Target, the bacterial addiction module toxin RelE: MKYKIEITEDVKTDLSWFKAQERKEILTGIKEQLLHEPMKETRNRKKLRDNSVAPWELRLGKYRIFYQVDNDIVTVVVISVGMKKHNILYIRGKEIKI

Starting binder, a 122-residue nanobody (VHH): QVQLVESGGGVVQAGGSLRLSCAASGSTSNIHQMAWYRQAPGNVRRLVAAINTIRGAINYEDSVRGRFTISRDNAENTVSLQMNSLKPEDTAIYYCNVEFLDLVELEYRDSWGQGTQVTVSS

Backbone model:
């Protein structure tokens, strides 16, 4: 089953904090990993405990993509995009604790 | 799909100035970056200056910093390049570029202008 992927306005802003090549890598990884079985836990896809960001995390190297899944409409909604640097998560250059 | 119309190129003496302009039309709501590139004969096309349309962040190639100024004009769909203190090595075809997010294919795409010649005489 192939999912639709939606990007929010907040994610467009998150992506503006990355270089052009990095943005392309992130979008490619999102398509490769989230079009199919976005709610199957893998090395790269993790269900998160309750937190202020999102119910799911995709790990693409240093990048972190936070998303939710609406199975009623077969859609992945990307919520936030950030990066790990020295094991600290940054979104828009700000440290975020999950 | 974004269409670009460039203007302002020409021939100028070393030390002179030119202003390039580029108007974007079409599906402009997803433009993330507007930029100028240049290509001298026998060389690859290289970034000259870019402005991020979401955060307003600006980047310049080192060789033009302090001499060139990129700006967005009225309606935010026009980008200009003010080129001062021009040198013979600035001679090139200058290309307007926009980067936009294609929400259907979920990928970043580029649109390019046709290019405008800038020639700086010594």
């Amino acid at each position: 089953m192939k999912y639709k992927i939606e990007i929010t306005e907040d994610v467009k802003t998150d992506l503006s904090w990355f270089k052009a090549q990095e943005r392309k890598e992130i979008l490619t990884g999102i398509k490769e990993q989230l079009l199919h079985e976005p709610m199957k836990e893998t090395r790269n896809r993790k269900k998160l405990r309750d937190n202020s960001v999102a119910p799911w995390e995709l790990r693409l190297g240093k990048y972190r993509i936070f998303y939710q899944v609406d199975n009623d409409i077969v859609t992945v909604v990307v919520i936030s995009v950030g990066m790990k640097k020295h094991n600290i998560l940054y979104i828009r250059g700000k440290e975020i604790k999950i | 799909q974004v269409q670009l119309v460039e203007s302002g190129g020409g021939v100028v003496q070393a030390g002179g100035s030119l202003r390039l302009s580029c108007a974007a039309s079409g599906s402009t709501s997803n433009i993330h970056q507007m930029a100028w590139y240049r290509q001298a004969p026998g060389n690859v096309r290289r970034l000259v200056a870019a402005i991020n349309t979401i955060r307003g962040a600006i980047n310049y190639e080192d060789s033009v910093r302090g001499r060139f100024t990129i700006s967005r004009d009225n309606a935010e769909n026009t980008v200009s390049l003010q080129m001062n203190s021009l040198k013979p090595e600035d001679t090139a075809i200058y290309y307007c570029n926009v980067e936009f997010l294609d929400l259907v294919e979920l990928e970043y795409r580029d649109s390019w202008g046709q290019g405008t010649q800038v020639t700086v005489s010594s």

The site on RelE is mainly helical, running from Lys12 to Lys31, with Ile5 on a strand and Ile7 in a loop. It mixes positive charges with hydrophobic side chains. At the start, the nanobody's CDR1 meets target Lys12, its CDR2 covers target Thr13, Ser16 and Trp17, and its CDR3 makes salt bridges with target Arg23 and Lys31 while resting against Ile5, Ile7 and Leu27. Numbering is sequential along each chain and follows no antibody scheme. All structures and binding changes described here are computed predictions, not laboratory measurements.

With Y108Q, in CDR3, the binder is predicted to grip RelE better than the starting design. The tyrosine lies against target Arg23, Lys24 and Leu27, whereas glutamine gives up Leu27 and hydrogen-bonds to Arg23. Hydrogen bonds also appear from binder His32 to target Arg23 and from binder Asn52 to the backbone of target Ser16. An amide that can accept a bond from arginine seems more useful here than a broad ring. This candidate becomes the running best.

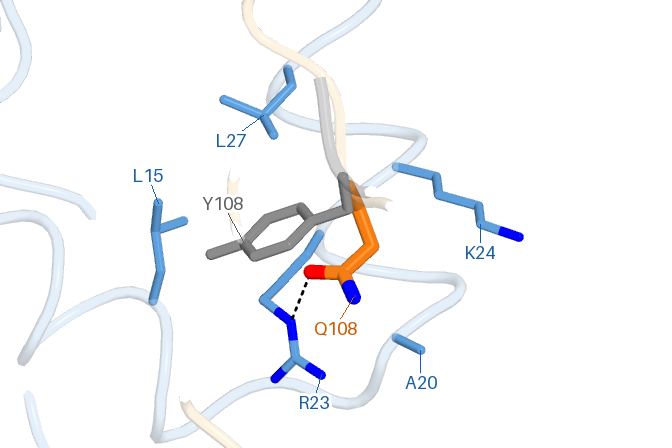
Y108Q beside target Leu15, Ala20, Arg23, Lys24 and Leu27, with the old side chain gray, the new one orange and target residues blue. Only one of the repeated predictions is pictured each time, with dashes for its possible hydrogen bonds; the text counts only contacts that most of the models share.

The sequence containing E105R, in CDR3, is predicted to bind more loosely than the running best. Either residue hydrogen-bonds to target Lys31 through its own backbone, so the contacts do not explain the loss. The swap is dropped.

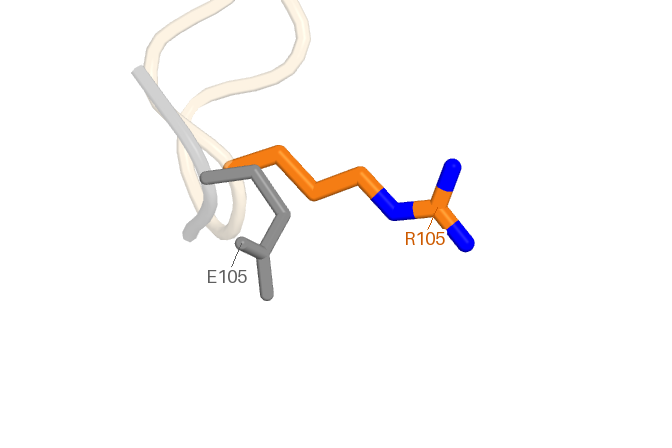
E105R, with no target residue near enough to be drawn.

Here E99D, in CDR3, is examined, and computed binding is essentially unaffected. Aspartate is one methylene shorter than glutamate but keeps the salt bridge to target Arg23, perhaps because the flexible arginine can make up the distance. The running best retains Glu99.

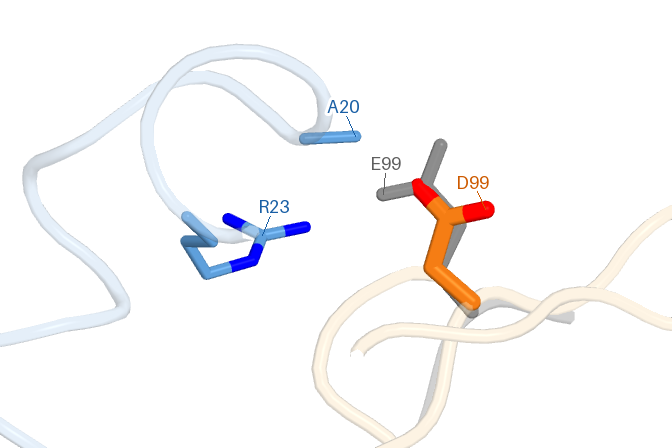
E99D with target Ala20 and Arg23.

What is modeled next is L101F, in CDR3, and it appears to impair binding. Leucine only grazes target Lys12, Leu15 and Leu27, while phenylalanine presses against these and Arg23. Elsewhere, however, binder His32 and Asn52 lose their hydrogen bonds to the target, and binder Gln108 leaves target Lys24. The ring may gain its contacts by displacing other parts of the interface. Leu101 stays.

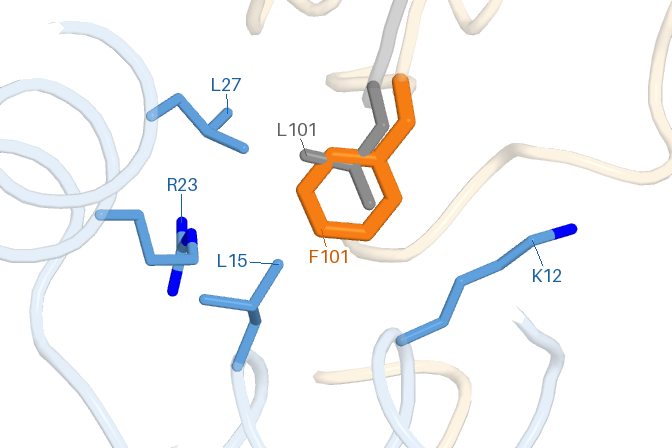
L101F among target Lys12, Leu15, Arg23 and Leu27.

N52W, in CDR2, is worth a look because it greatly impairs predicted binding. Asparagine hydrogen-bonds to the backbone of target Ser16, while tryptophan finds no lasting contact. Binder Leu101 settles onto target Leu27, but this does not compensate. The position probably suits a compact polar group that can approach the target's main chain, and Asn52 is kept.

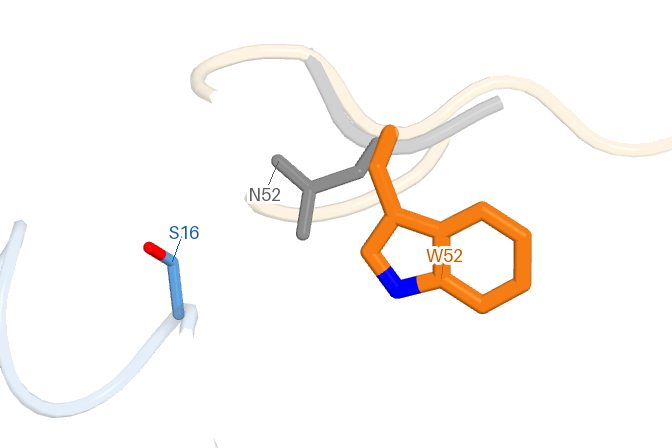
N52W next to target Ser16.

With R55Y, also in CDR2, predicted binding goes down sharply. Arginine lies against target Ser16 and Trp17 and hydrogen-bonds to the Ser16 backbone. The tyrosine candidate cannot be placed reliably on the target, so its contacts are unknown, and a poor fit for the rigid ring is only a conjecture. Arg55 remains.

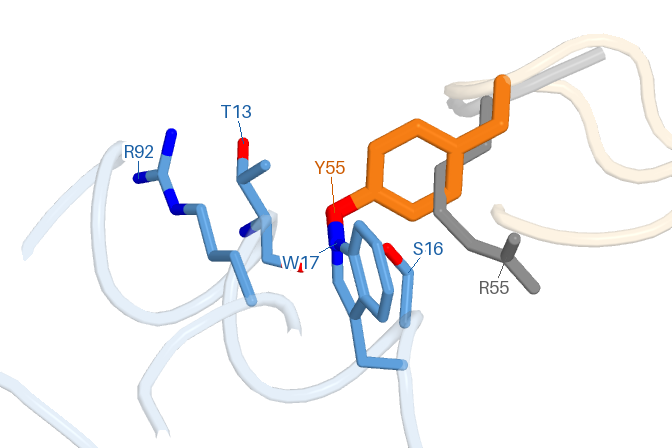
R55Y with target Thr13, Ser16, Trp17 and Arg92.

With Q108I, the binder is expected to grip the target worse. Isoleucine touches target Lys24 and Leu27 but cannot reproduce glutamine's hydrogen bond to Arg23. Binder Asn30, His32 and Asn52 lose their hydrogen bonds to the target too, although His32 gains contact with target Ser16. This suggests that Gln108, which is retained, helps support a polar network reaching beyond CDR3.

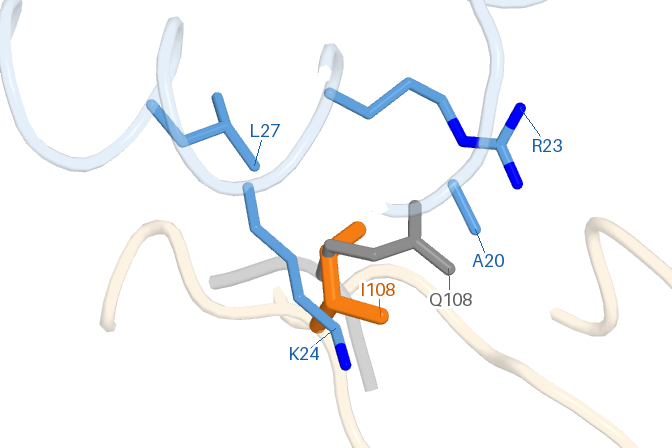
Q108I beside target Ala20, Arg23, Lys24 and Leu27.

The sequence containing H32I, in CDR1, is predicted to bind far more tightly. Histidine touches target Arg23 and hydrogen-bonds to it. Isoleucine forfeits that bond but fits against both Arg23 and Ser16. Since binder Glu99 and Gln108 already offer the arginine polar partners, a close nonpolar fit may be worth more here than another hydrogen bond. The running best now carries Y108Q/H32I.

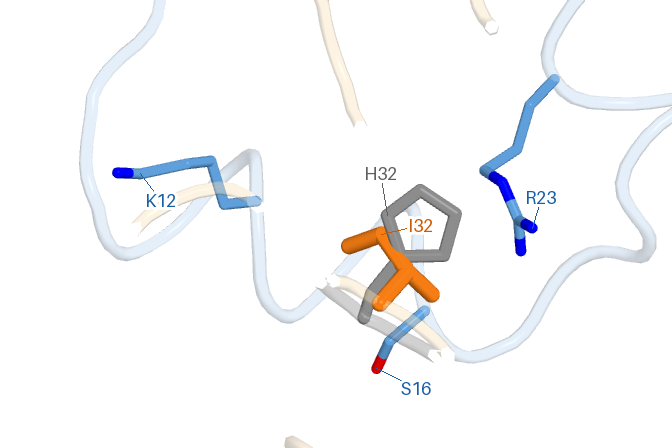
H32I with target Lys12, Ser16 and Arg23.

Here E99D is examined on the new running best, and modeled binding is about the same. Both acids again form the salt bridge with target Arg23, which suggests that the exact reach of the carboxylate matters little. Glu99 is kept.

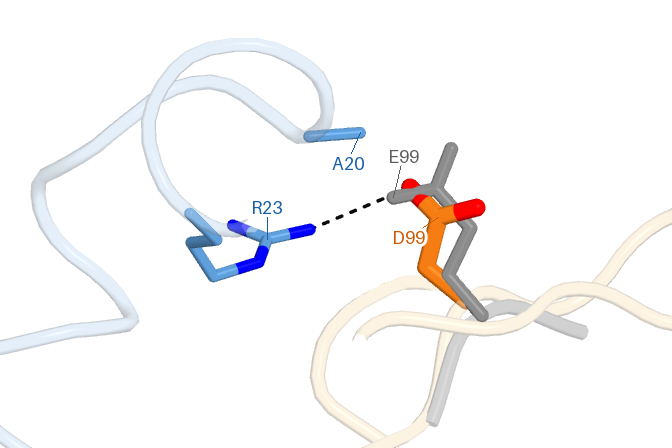
E99D near target Ala20 and Arg23.

The swap modeled in this case is L103K, in CDR3, and it appears to leave binding largely unaffected. Lysine preserves leucine's contact with target Ile7, presumably through its hydrocarbon stem, and adds a salt bridge to target Glu9. Meanwhile, binder Asn30 loses its hydrogen bond to target Lys12. Gain and loss may cancel, and the swap is not carried forward.

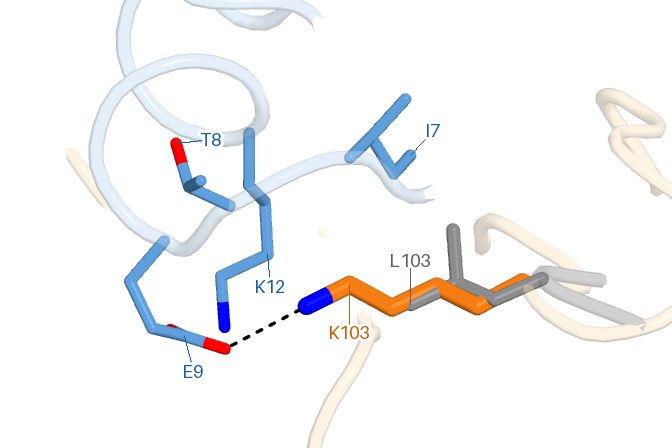
L103K beside target Ile7, Thr8, Glu9 and Lys12.

E105R merits a look alongside binder Ile32, because this time it hardly moves predicted binding. The backbone hydrogen bond to target Lys31 survives the charge reversal, as before. Nothing in these contacts shows why the same swap is costly in one background and neutral in another. Glu105 stays.

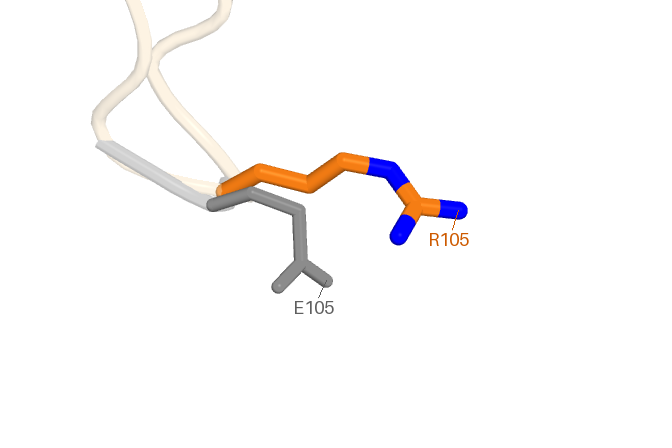
E105R, with no target residue within drawing range.

For R55S, computed binding goes down. In the running best, binder Arg55 rests against target Ser16 and Trp17, now without its earlier hydrogen bond. Serine holds no steady contact with the target, probably because it is too small to cover this patch. The swap is set aside.

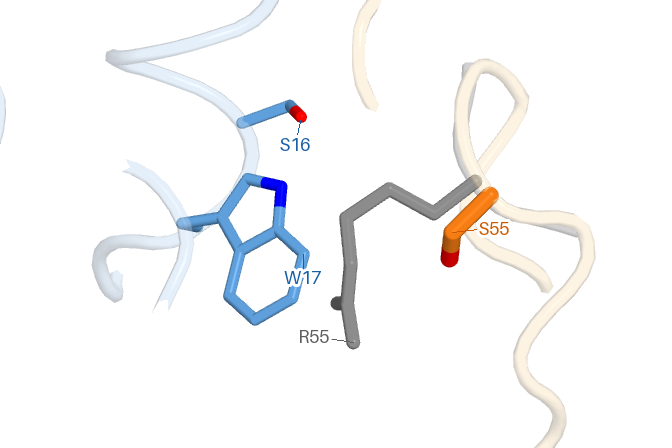
R55S with target Ser16 and Trp17.

With Q33E, in CDR1, the binder is predicted to grip about the same. Neither glutamine nor glutamate engages the target consistently. A negative charge without a partner seems to add little, even near a site rich in lysine and arginine. Gln33 remains.

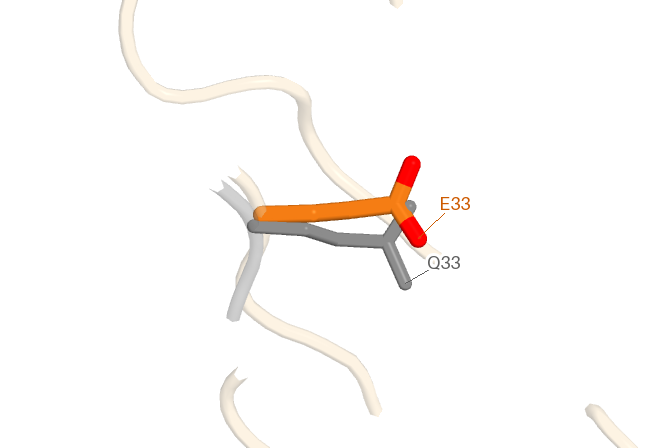
Q33E, with no target residue close enough to appear.

The candidate containing L101I is expected to bind more loosely. Leucine now leans on target Lys12, and isoleucine exchanges that contact for one with target Leu15. The two side chains are equal in size and differ in where they branch. Together with the phenylalanine result, this implies that shape matters here beyond hydrophobicity alone. Leu101 is retained.

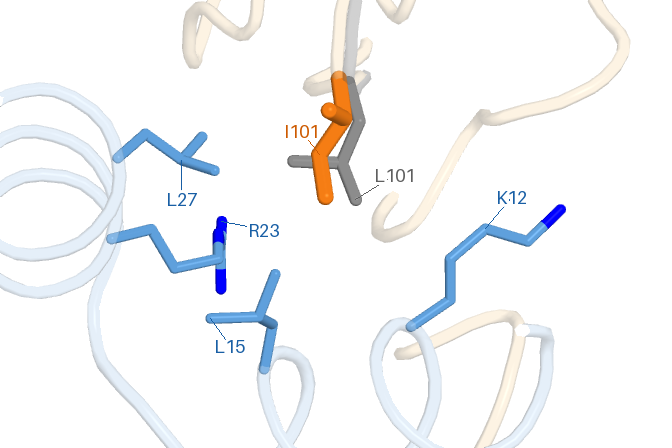
L101I among target Lys12, Leu15, Arg23 and Leu27.

Here R55V is examined, and predicted binding is roughly unchanged. Valine only brushes target Thr13, Ser16 and Trp17, in place of arginine's firmer contact with Ser16 and Trp17. Positive charge therefore seems dispensable. A little nonpolar surface may be what separates valine from serine, though such faint contacts are an incomplete explanation. The running best keeps Arg55.

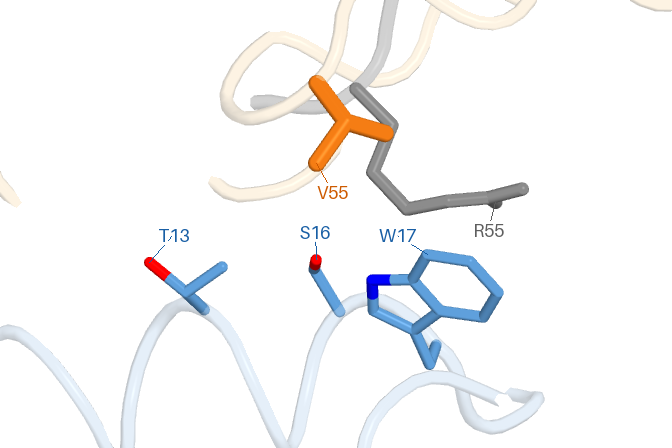
R55V beside target Thr13, Ser16 and Trp17.

When Q108M is modeled, it appears to impair binding. Methionine keeps contact with target Arg23 and Lys24 and trades Ala20 for Leu27, but lacks the hydrogen bond to Arg23. Binder Leu101 and Leu106 also meet target Leu27, and Leu106 loses its backbone hydrogen bond to target Lys31. As with tyrosine and isoleucine, reaching Leu27 seems a poor exchange for the glutamine's bond. Gln108 stays.

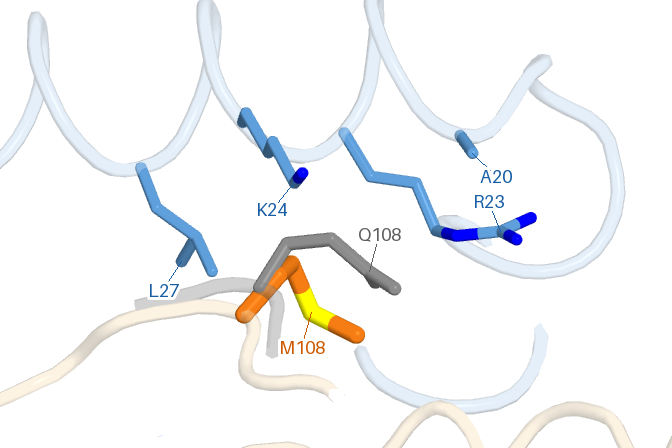
Q108M with target Ala20, Arg23, Lys24 and Leu27.

I54V, in CDR2, is worth a look because it scarcely shifts computed binding. Valine sits against target Thr13 and Ser16 as isoleucine does, so the extra carbon apparently contributes little. Ile54 is kept.

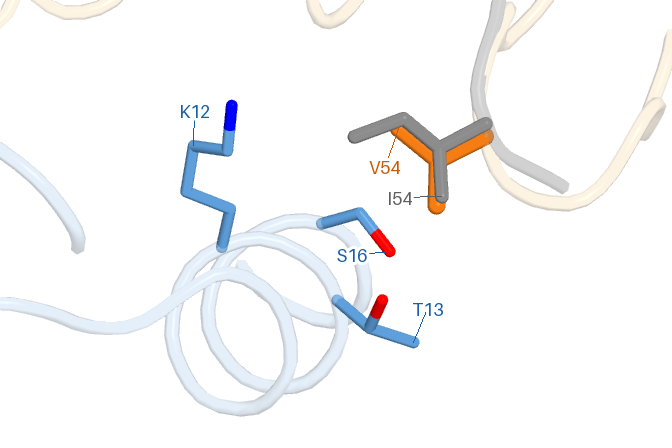
I54V near target Lys12, Thr13 and Ser16.

The best design overall carries Y108Q/H32I. It is predicted to bind far better than the starting nanobody, and its interface is modeled with confidence.

Final sequence: QVQLVESGGGVVQAGGSLRLSCAASGSTSNIIQMAWYRQAPGNVRRLVAAINTIRGAINYEDSVRGRFTISRDNAENTVSLQMNSLKPEDTAIYYCNVEFLDLVELEQRDSWGQGTQVTVSS

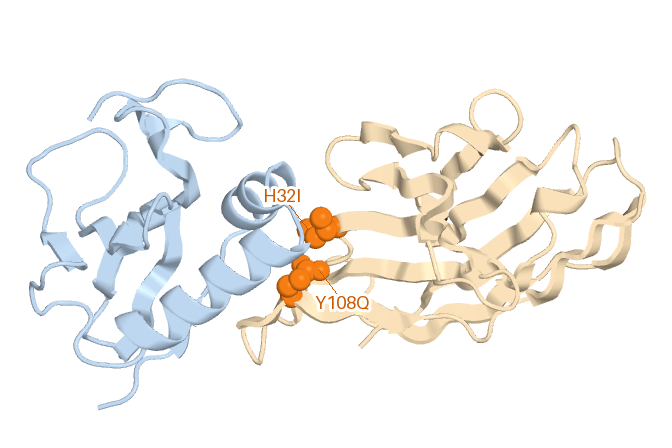
The whole final complex, with RelE pale blue, the nanobody pale orange and the side chains changed by Y108Q/H32I as orange spheres.

The predictions favor a binder that surrounds target Arg23 with complementary groups: an acid at position 99, either glutamate or aspartate, a hydrogen-bonding glutamine at 108, and a nonpolar isoleucine at 32 that also reaches target Ser16. In CDR2 they favor asparagine at 52 for the Ser16 backbone, isoleucine or valine at 54, and arginine or valine at 55, beside target Trp17. Leucine is preferred at 101, against target Lys12, while 103 accepts leucine or lysine. The modeled interface also includes binder Asn30 at target Lys12, binder Leu106 at target Ile5, Ile7 and Lys31, and binder Glu107 at target Lys31, although no swap tests their importance.

The predictions disfavor the aromatic replacements tried at binder positions 52, 55 and 101, as well as serine at 55, isoleucine at 101 and hydrophobic side chains at 108. Arginine at 105 is neutral at best. On this surface, additional contact is not expected to help when it comes at the cost of the surrounding hydrogen-bond network.